# Redesigning a minibinder against a DUF4129 domain-containing protein

The target is a DUF4129 domain-containing protein from a bioreactor metagenome.

Target sequence: MAQKLLNEGKKDKFYEEVLKAVWSYLSDKLAIPAASLTKERVEAELTEKGVNADAIKQFTDILNTCEFARYAPNSGQQEMGNLYAEAIEAISNLEDIIKKS

Starting binder: SEEEEEVIEELIKARELLEEIIDEIEERIKEAEERGDEEELEELIEEYAEKTLQHMKVAFRLYRLKRRIREREEEENQ

Computed backbone of the complex, before any changes:
């Protein structure tokens, strides 16, 4: 019982930690303090740097998924794996696009 | 710098180890699901969450550090 409650708390924190990591990465990449970032500002800044709309949407989808995950806490391990893989892909793609521009 | 290159090497090693660990966890999750072992599955999912988060943070730091080095070199060539 106690271990099960602790495990549930760890799952909830997974999405919280992913959200923080992605915002921190974007804050560093764009040189904008995290407290000043919004999804709208991220979209505007990445568009200015020549990032296509699909890549930008990938980031906003990740952020939305993390923010809404607490309403579906038992969505399971597959969703966590999908989110993790999408976050890695999104960052890798962003690094490739900006390096080229 | 020499310190940056050492950090990159350690990050690459950590990323590779974490990828192997995550692959193993994924196989164990599949097996636990097939057996219906709910207790083992819960433990594996928690370990999966911890390792995937660690891997993501290592990958982000590696990308960031490589970017800083490349940008510094490009500025020197202009």
């Amino acid at each position: 019982m106690a271990q099960k409650l602790l495990n549930e708390g760890k799952k909830d924190k997974f999405y919280e930690e992913v959200l923080k990591a992605v915002w921190s990465y974007l804050s560093d990449k764009l040189a904008i303090p995290a407290a000043s970032l919004t999804k709208e500002r991220v979209e505007a800044e990445l568009t200015e740097k020549g990032v296509n709309a699909d890549a930008i949407k990938q980031f906003t989808d990740i952020l939305n998924t993390c923010e809404f995950a607490r309403y579906a806490p038992n969505s399971g391990q597959q969703e966590m794996g999908n989110l993790y893989a999408e976050a890695i892909e999104a960052i890798s793609n962003l690094e490739d696009i900006i390096k080229k521009s | 710098s020499e310190e940056e290159e050492e950090v990159i090497e350690e990050l690459i090693k950590a990323r590779e180890l974490l990828e192997e660990i995550i692959d193993e966890i994924e196989e164990r999750i599949k097996e636990a699901e097939e057996r219906g072992d709910e207790e083992e599955l819960e433990e594996l999912i928690e370990e999966y969450a911890e390792k995937t988060l660690q891997h993501m943070k290592v990958a982000f730091r590696l990308y960031r550090l490589k970017r800083r080095i490349r940008e510094r070199e490009e500025e020197e060539n202009q």

Nothing here is measured; every structure and outcome is a prediction.

## T52F/M56Y

On the binder's second helix, where changes lie unless noted, T52 touches target Y84, and M56 touches target V18, Y84 and I88. Does T52F/M56Y hold the target more firmly than the starting design does?

Result: No, far less firmly, by prediction. No reliable binding arrangement emerges, perhaps because the added rings crowd target Y84.

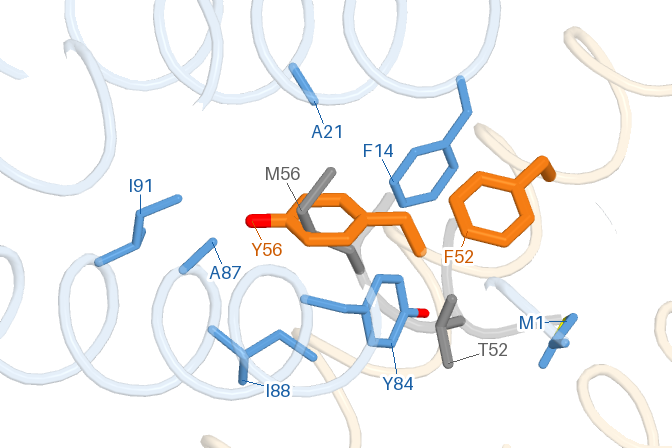
T52F/M56Y near target Y84 and I88, with old side chains gray, new ones orange and target residues blue. The close-ups each come from a single predicted structure, whose polar contacts are dashed; the text counts only contacts that most of the models share.

## E46K/R70K

Binder E46 rests against target K10, while R70 grazes target K99. Should we expect E46K/R70K to leave binding intact?

Result: Expect a change, much for the worse. The model cannot place the binder confidently; the lysine at 46 may repel target K10.

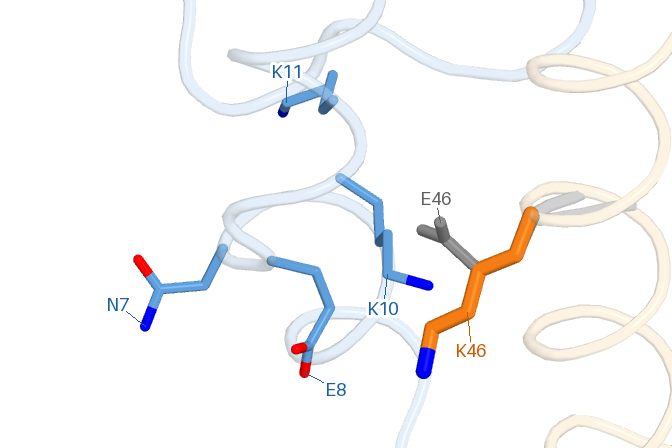
E46K near target N7, K10 and K11.

## E46S/L53V

Binder E46 meets target K10, and L53 meets target E17. What is the expected outcome of E46S/L53V?

Result: Predicted binding improves, making this the running best. S46 adds target N7 and V53 adds target F14. Smaller side chains may let the helix sit closer, though neither change is tested alone.

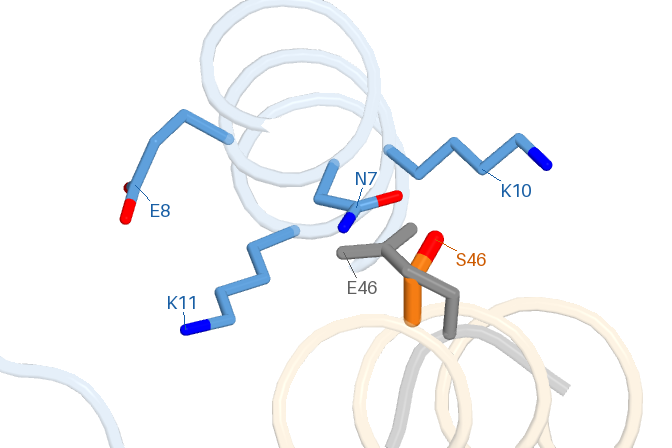
E46S beside target N7 and K10.

## T52A/F60V

Binder T52 touches target Y84, and F60 nestles among target A21, V22, A87 and I91. Is T52A/F60V bad news?

Result: Yes, predicted binding suffers. A52 touches target F14 and Y84, but V60 only skims target Y25 and I91, possibly leaving a hollow. Binder Y48 also loses its hydrogen bond to target Q77, and R67 its salt bridge to target D28.

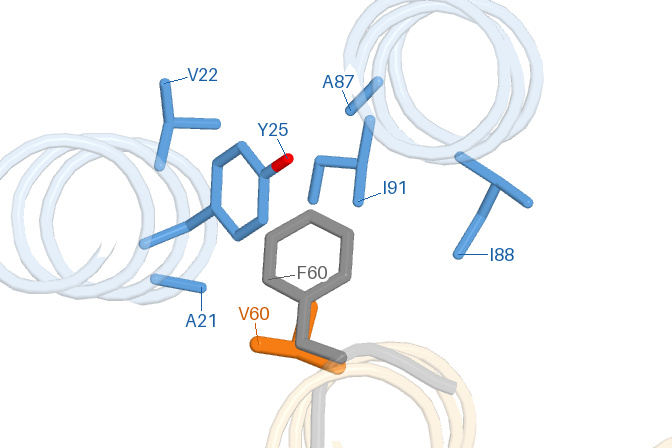
F60V among target A21, V22, Y25 and I91.

## I45W/R67K

Binder I45 touches target K11 and Q77; R67 forms salt bridges with target D28 and E95, close to K29. What verdict does I45W/R67K deserve?

Result: Unfavorable; computed binding falls sharply, with no dependable pose. Tryptophan may be too bulky, or lysine unable to span the acidic groups as arginine does.

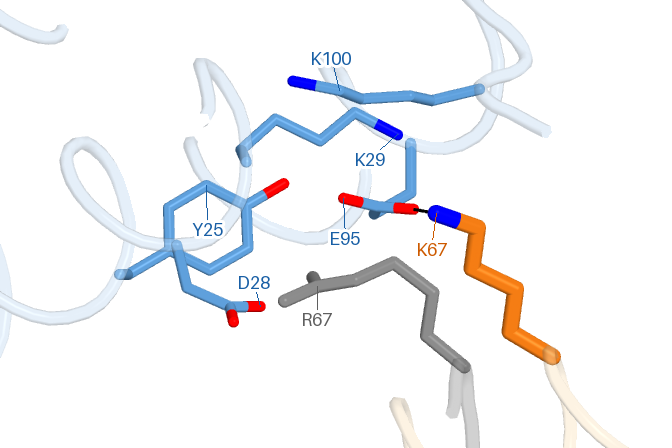
R67K near target D28, K29 and E95.

## A49L/V53A

Binder A49 lies against target F14 and M80, and V53 against target F14 and E17. How would you rate A49L/V53A?

Result: Very harmful, the prediction suggests. No convincing complex forms. Leucine's branched shape may fit poorly, while alanine offers target F14 less surface.

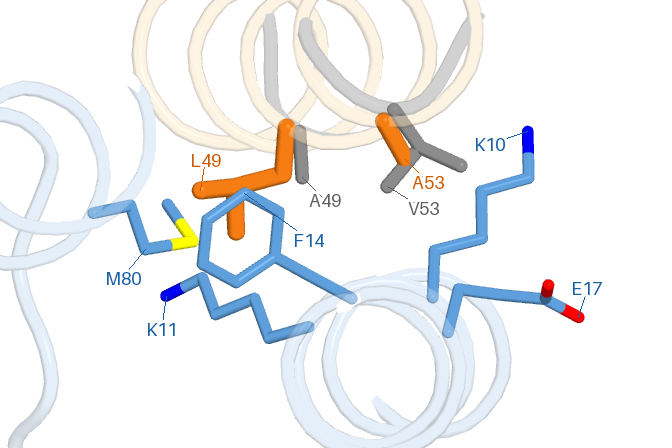
A49L/V53A laid onto the earlier pose, near target F14, E17 and M80.

## E42Y/V53Y

Binder E42 contacts target K4, and V53 contacts target F14 and E17. Does E42Y/V53Y grip more firmly than the running best?

Result: No, the modelled grip is much weaker and the binder's placement uncertain. Tyrosine may overfill the space valine occupies.

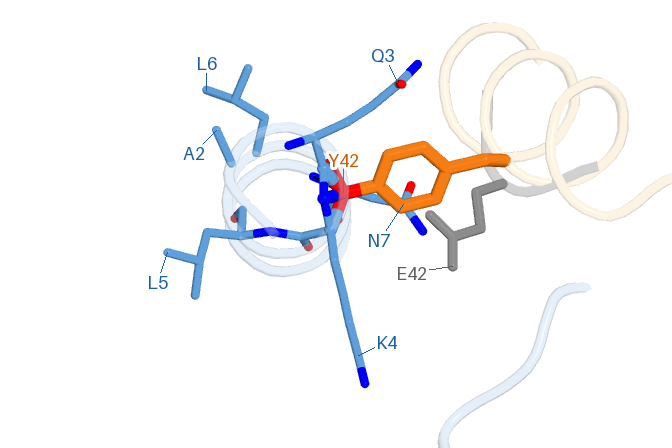
E42Y near target Q3, K4 and N7.

## I45L/Y48E

Binder I45 touches target K11 and Q77; Y48 lies over target G81 and hydrogen-bonds to Q77. Should I45L/Y48E preserve binding or change it?

Result: Change it, with a large predicted loss and no trustworthy pose. Glycine has no side chain, so target G81 probably offers a flat seat better suited to a ring than to glutamate.

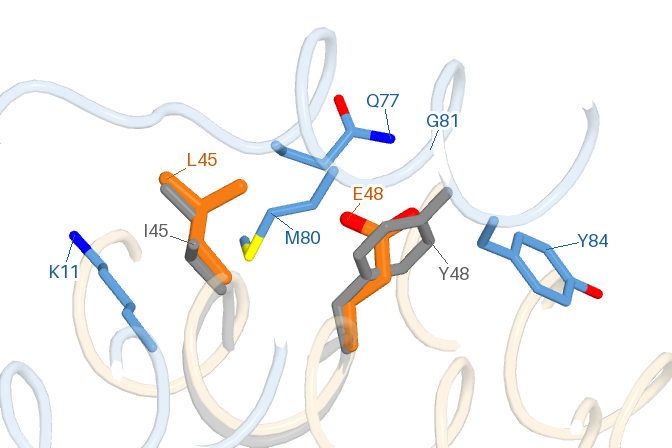
I45L/Y48E laid onto the earlier pose, near target K11, Q77 and G81.

## Y48W/M56L

Binder Y48 contacts target Q77 and G81, while M56 touches target V18. How should Y48W/M56L compare with the running best?

Result: Predicted binding improves, and both changes carry forward. W48 gives up the hydrogen bond but adds target M80; L56 reaches target V18, A87 and I88. Binder I45 gains target L6, while A49 loosens from target F14 and M80. Better nonpolar fit plausibly explains the pair's gain.

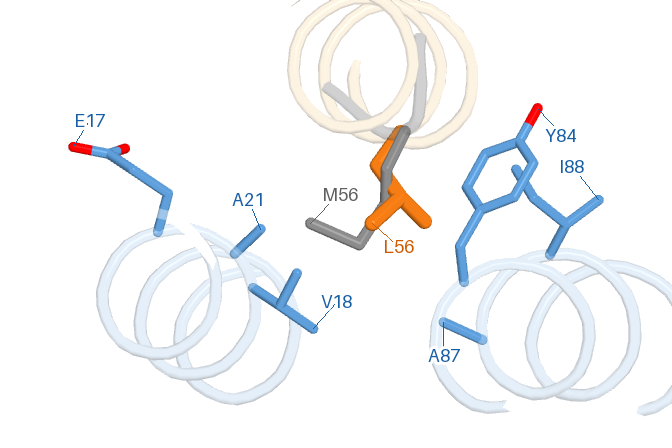
M56L among target V18, A87 and I88.

## A49M/F60V

Binder A49 now only brushes target F14 and M80; F60 contacts target A21, V22, Y25 and I91. Does A49M/F60V spell trouble?

Result: No, good news: predicted binding rises, giving a new running best. M49 reaches target K10, K11, F14 and M80, and V60 rests on target Y25. Since F60V lost ground alongside T52A, flexible methionine filling a gap is the likelier contributor, though the backgrounds differ.

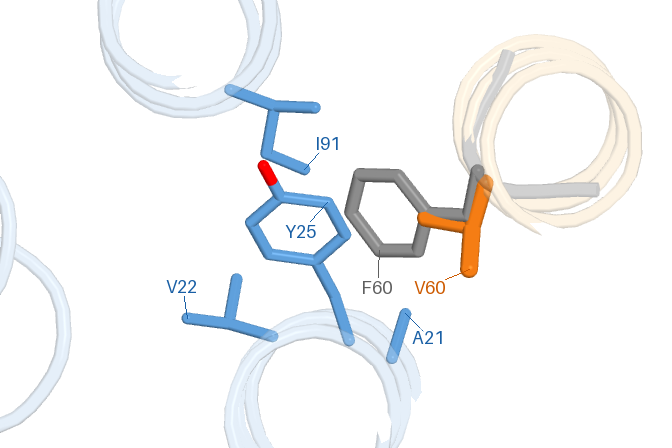
F60V near target A21, Y25 and I91.

## E26W/E42A

E26, on the binder's first helix, grazes target Q77; E42 skims target Q3 and N7. What is your verdict on E26W/E42A?

Result: Unfavorable; predicted binding goes down. W26 settles against target Q77, and A42 touches target Q3 and makes a backbone hydrogen bond with N7. These gains do not explain the decline.

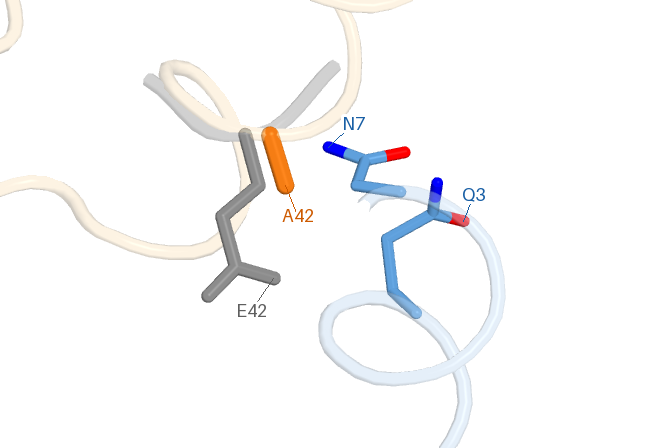
E42A beside target Q3 and N7.

## S46D/Y63L

Binder S46 hydrogen-bonds to target K10, and Y63 lies against target I91 and E95. How does S46D/Y63L rate?

Result: Very harmful, by prediction. D46 forms a salt bridge with target K10 and L63 keeps tyrosine's partners, but binder L56 loses target A87. Leucine may cover the surface less well, and a salt bridge need not repay the cost of shedding water.

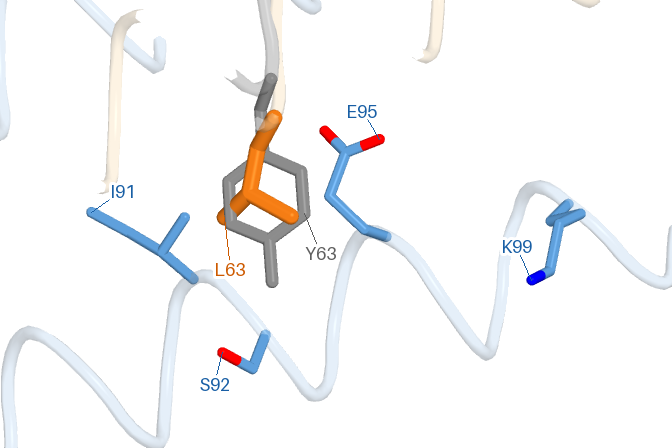
Y63L near target I91 and E95.

## T52H/Y63R

Binder T52 meets target Y84, and Y63 meets target I91 and E95. Is the target held more firmly with T52H/Y63R?

Result: No, far less firmly in the model, which finds no settled arrangement. Histidine may crowd target Y84, or charged arginine may suit nonpolar target I91 poorly.

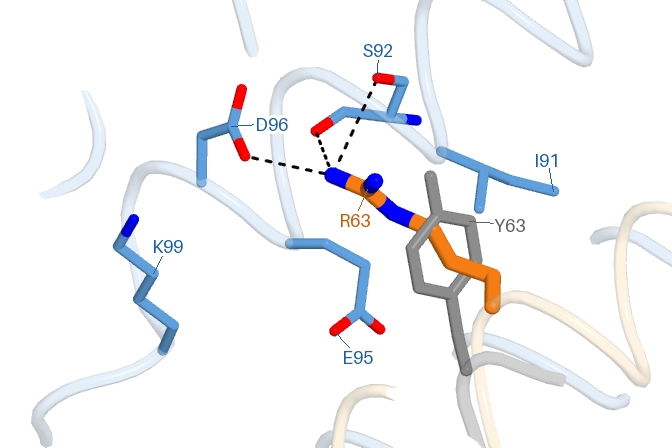
Y63R near target I91, E95 and K99.

## K57R/Y63F

Binder K57 forms a salt bridge with target E17; Y63 covers target I91 and E95. Should K57R/Y63F leave binding intact?

Result: No, expect a change for the worse. R57 keeps the bridge and F63 adds target S92. Binder H55 loses target I88, and L56 trades target A87 for Y84, suggesting an unhelpful shift of the helix.

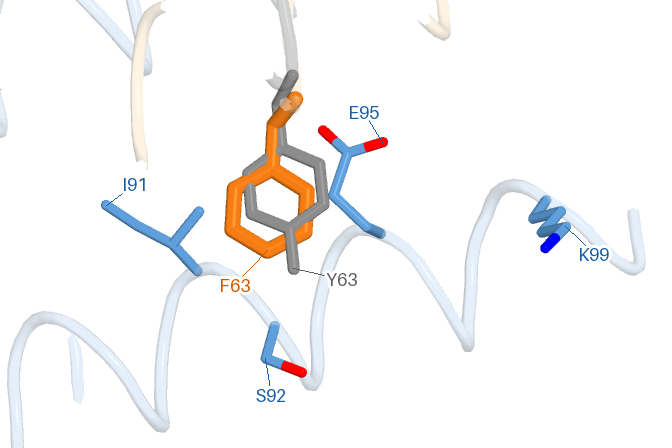
Y63F beside target I91, S92 and E95.

## L56F/K57L

Binder L56 sits among target V18, A21, A87 and I88, while K57 pairs with target E17. What outcome do you expect from L56F/K57L?

Result: Predicted binding is greatly impaired. F56 adds target V22 and I91, Y63 gains target S92, and R70 pairs with target E95. However, L57 loses the salt bridge and merely grazes target A21. That loss or the ring's bulk could be responsible.

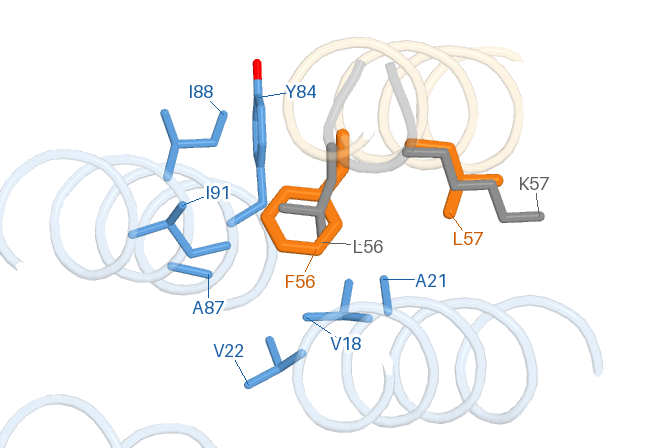
L56F/K57L near target V18, A21 and I88.

## E26K/L56F

Binder E26, on the first helix, brushes target Q77; L56 contacts target V18, A21, A87 and I88. Is E26K/L56F bad news?

Result: Yes, modelled binding suffers badly. K26 makes no lasting contact, while F56 adds target V22, Y84 and I91. Both designs with L56F fare poorly, suggesting that the ring touches more yet fits worse.

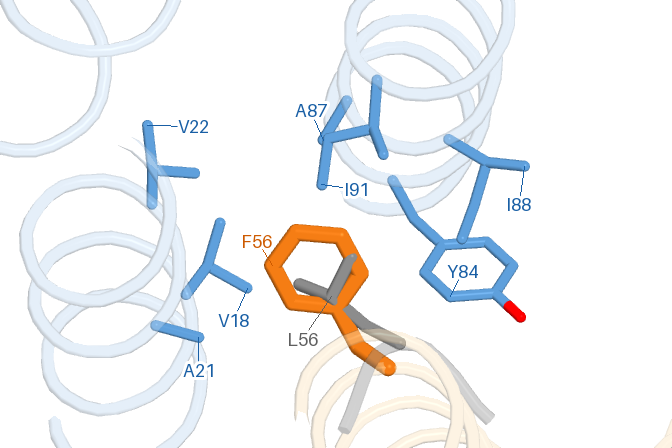
L56F among target V18, V22, Y84 and I91.

## T52N/V53I

Binder T52 touches target Y84, and V53 touches target F14 and E17. What verdict suits T52N/V53I?

Result: Unfavorable; predicted binding drops steeply. Both positions keep their partners, but binder H55 loses target I88 and L56 swaps target A87 for Y84. Even modest enlargement here may displace neighboring side chains.

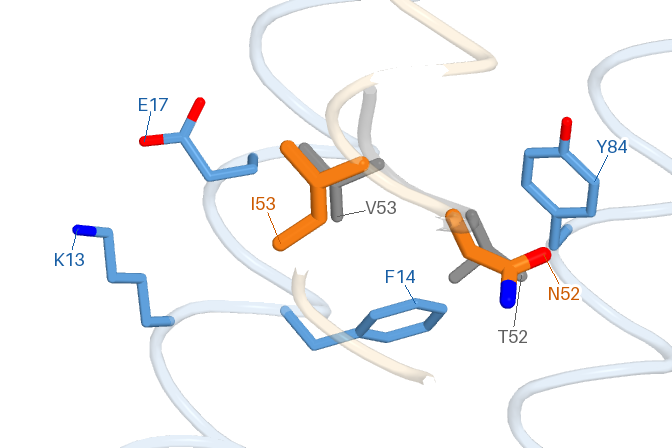
T52N/V53I near target F14, E17 and Y84.

## E42D/M49L

Binder E42 skims target Q3 and N7; M49 contacts target K10, K11, F14 and M80. How would you rate E42D/M49L?

Result: Very harmful, the model suggests. D42 touches target Q3 and makes a backbone hydrogen bond with N7, and L49 keeps methionine's partners. Binder L56 loses target A87, and R70 nears the like-charged target K29. As with A49L/V53A, leucine's branching may be the problem.

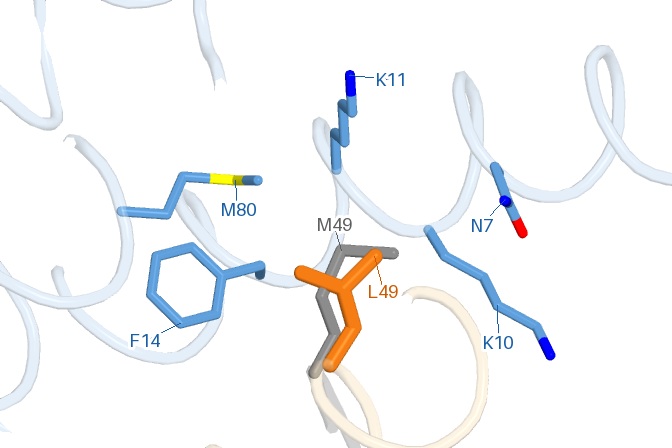
M49L among target K10, K11, F14 and M80.

## What this target wants

The overall best design carries E46S/Y48W/A49M/L53V/M56L/F60V. It is predicted to bind far better than the start, with a confidently modelled interface.

Final binder: SEEEEEVIEELIKARELLEEIIDEIEERIKEAEERGDEEELEELISEWMEKTVQHLKVAVRLYRLKRRIREREEEENQ

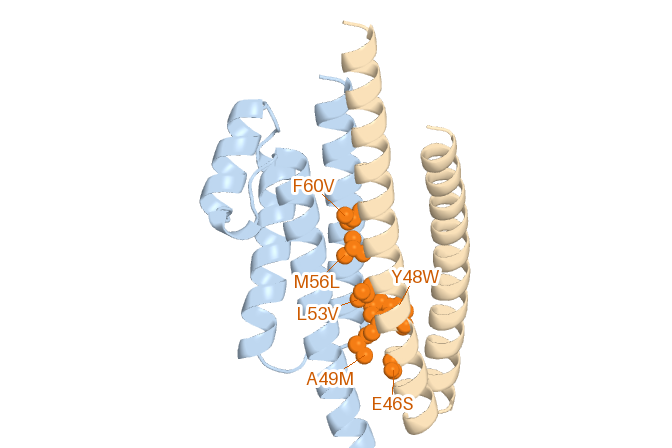
The final complex, with the target pale blue, the binder pale orange and changed side chains as orange spheres.

The predictions favor a closely fitted nonpolar stripe along the binder's second helix: tryptophan at 48 over target M80 and G81, flexible methionine at 49 and compact valine at 53 against target F14, and leucine at 56 between target V18 and I88. Small threonine at 52 and hydrogen-bonding histidine at 55 meet target Y84. Valine at 60 appears acceptable alongside M49.

Around this stripe, they favor serine at 46 for target K10, lysine at 57 for target E17, tyrosine at 63 over target I91, and arginines at 64 and 67 by target D28, the latter also pairing with target E95.

They disfavor designs with larger residues at binder 52 or 53, leucine at 49, aromatic rings at 56, charges at 46 or 48, or replacements for I45, K57, Y63 or R67. Because the changes come in pairs, these individual preferences remain inferences, but fit appears to matter more than added contact.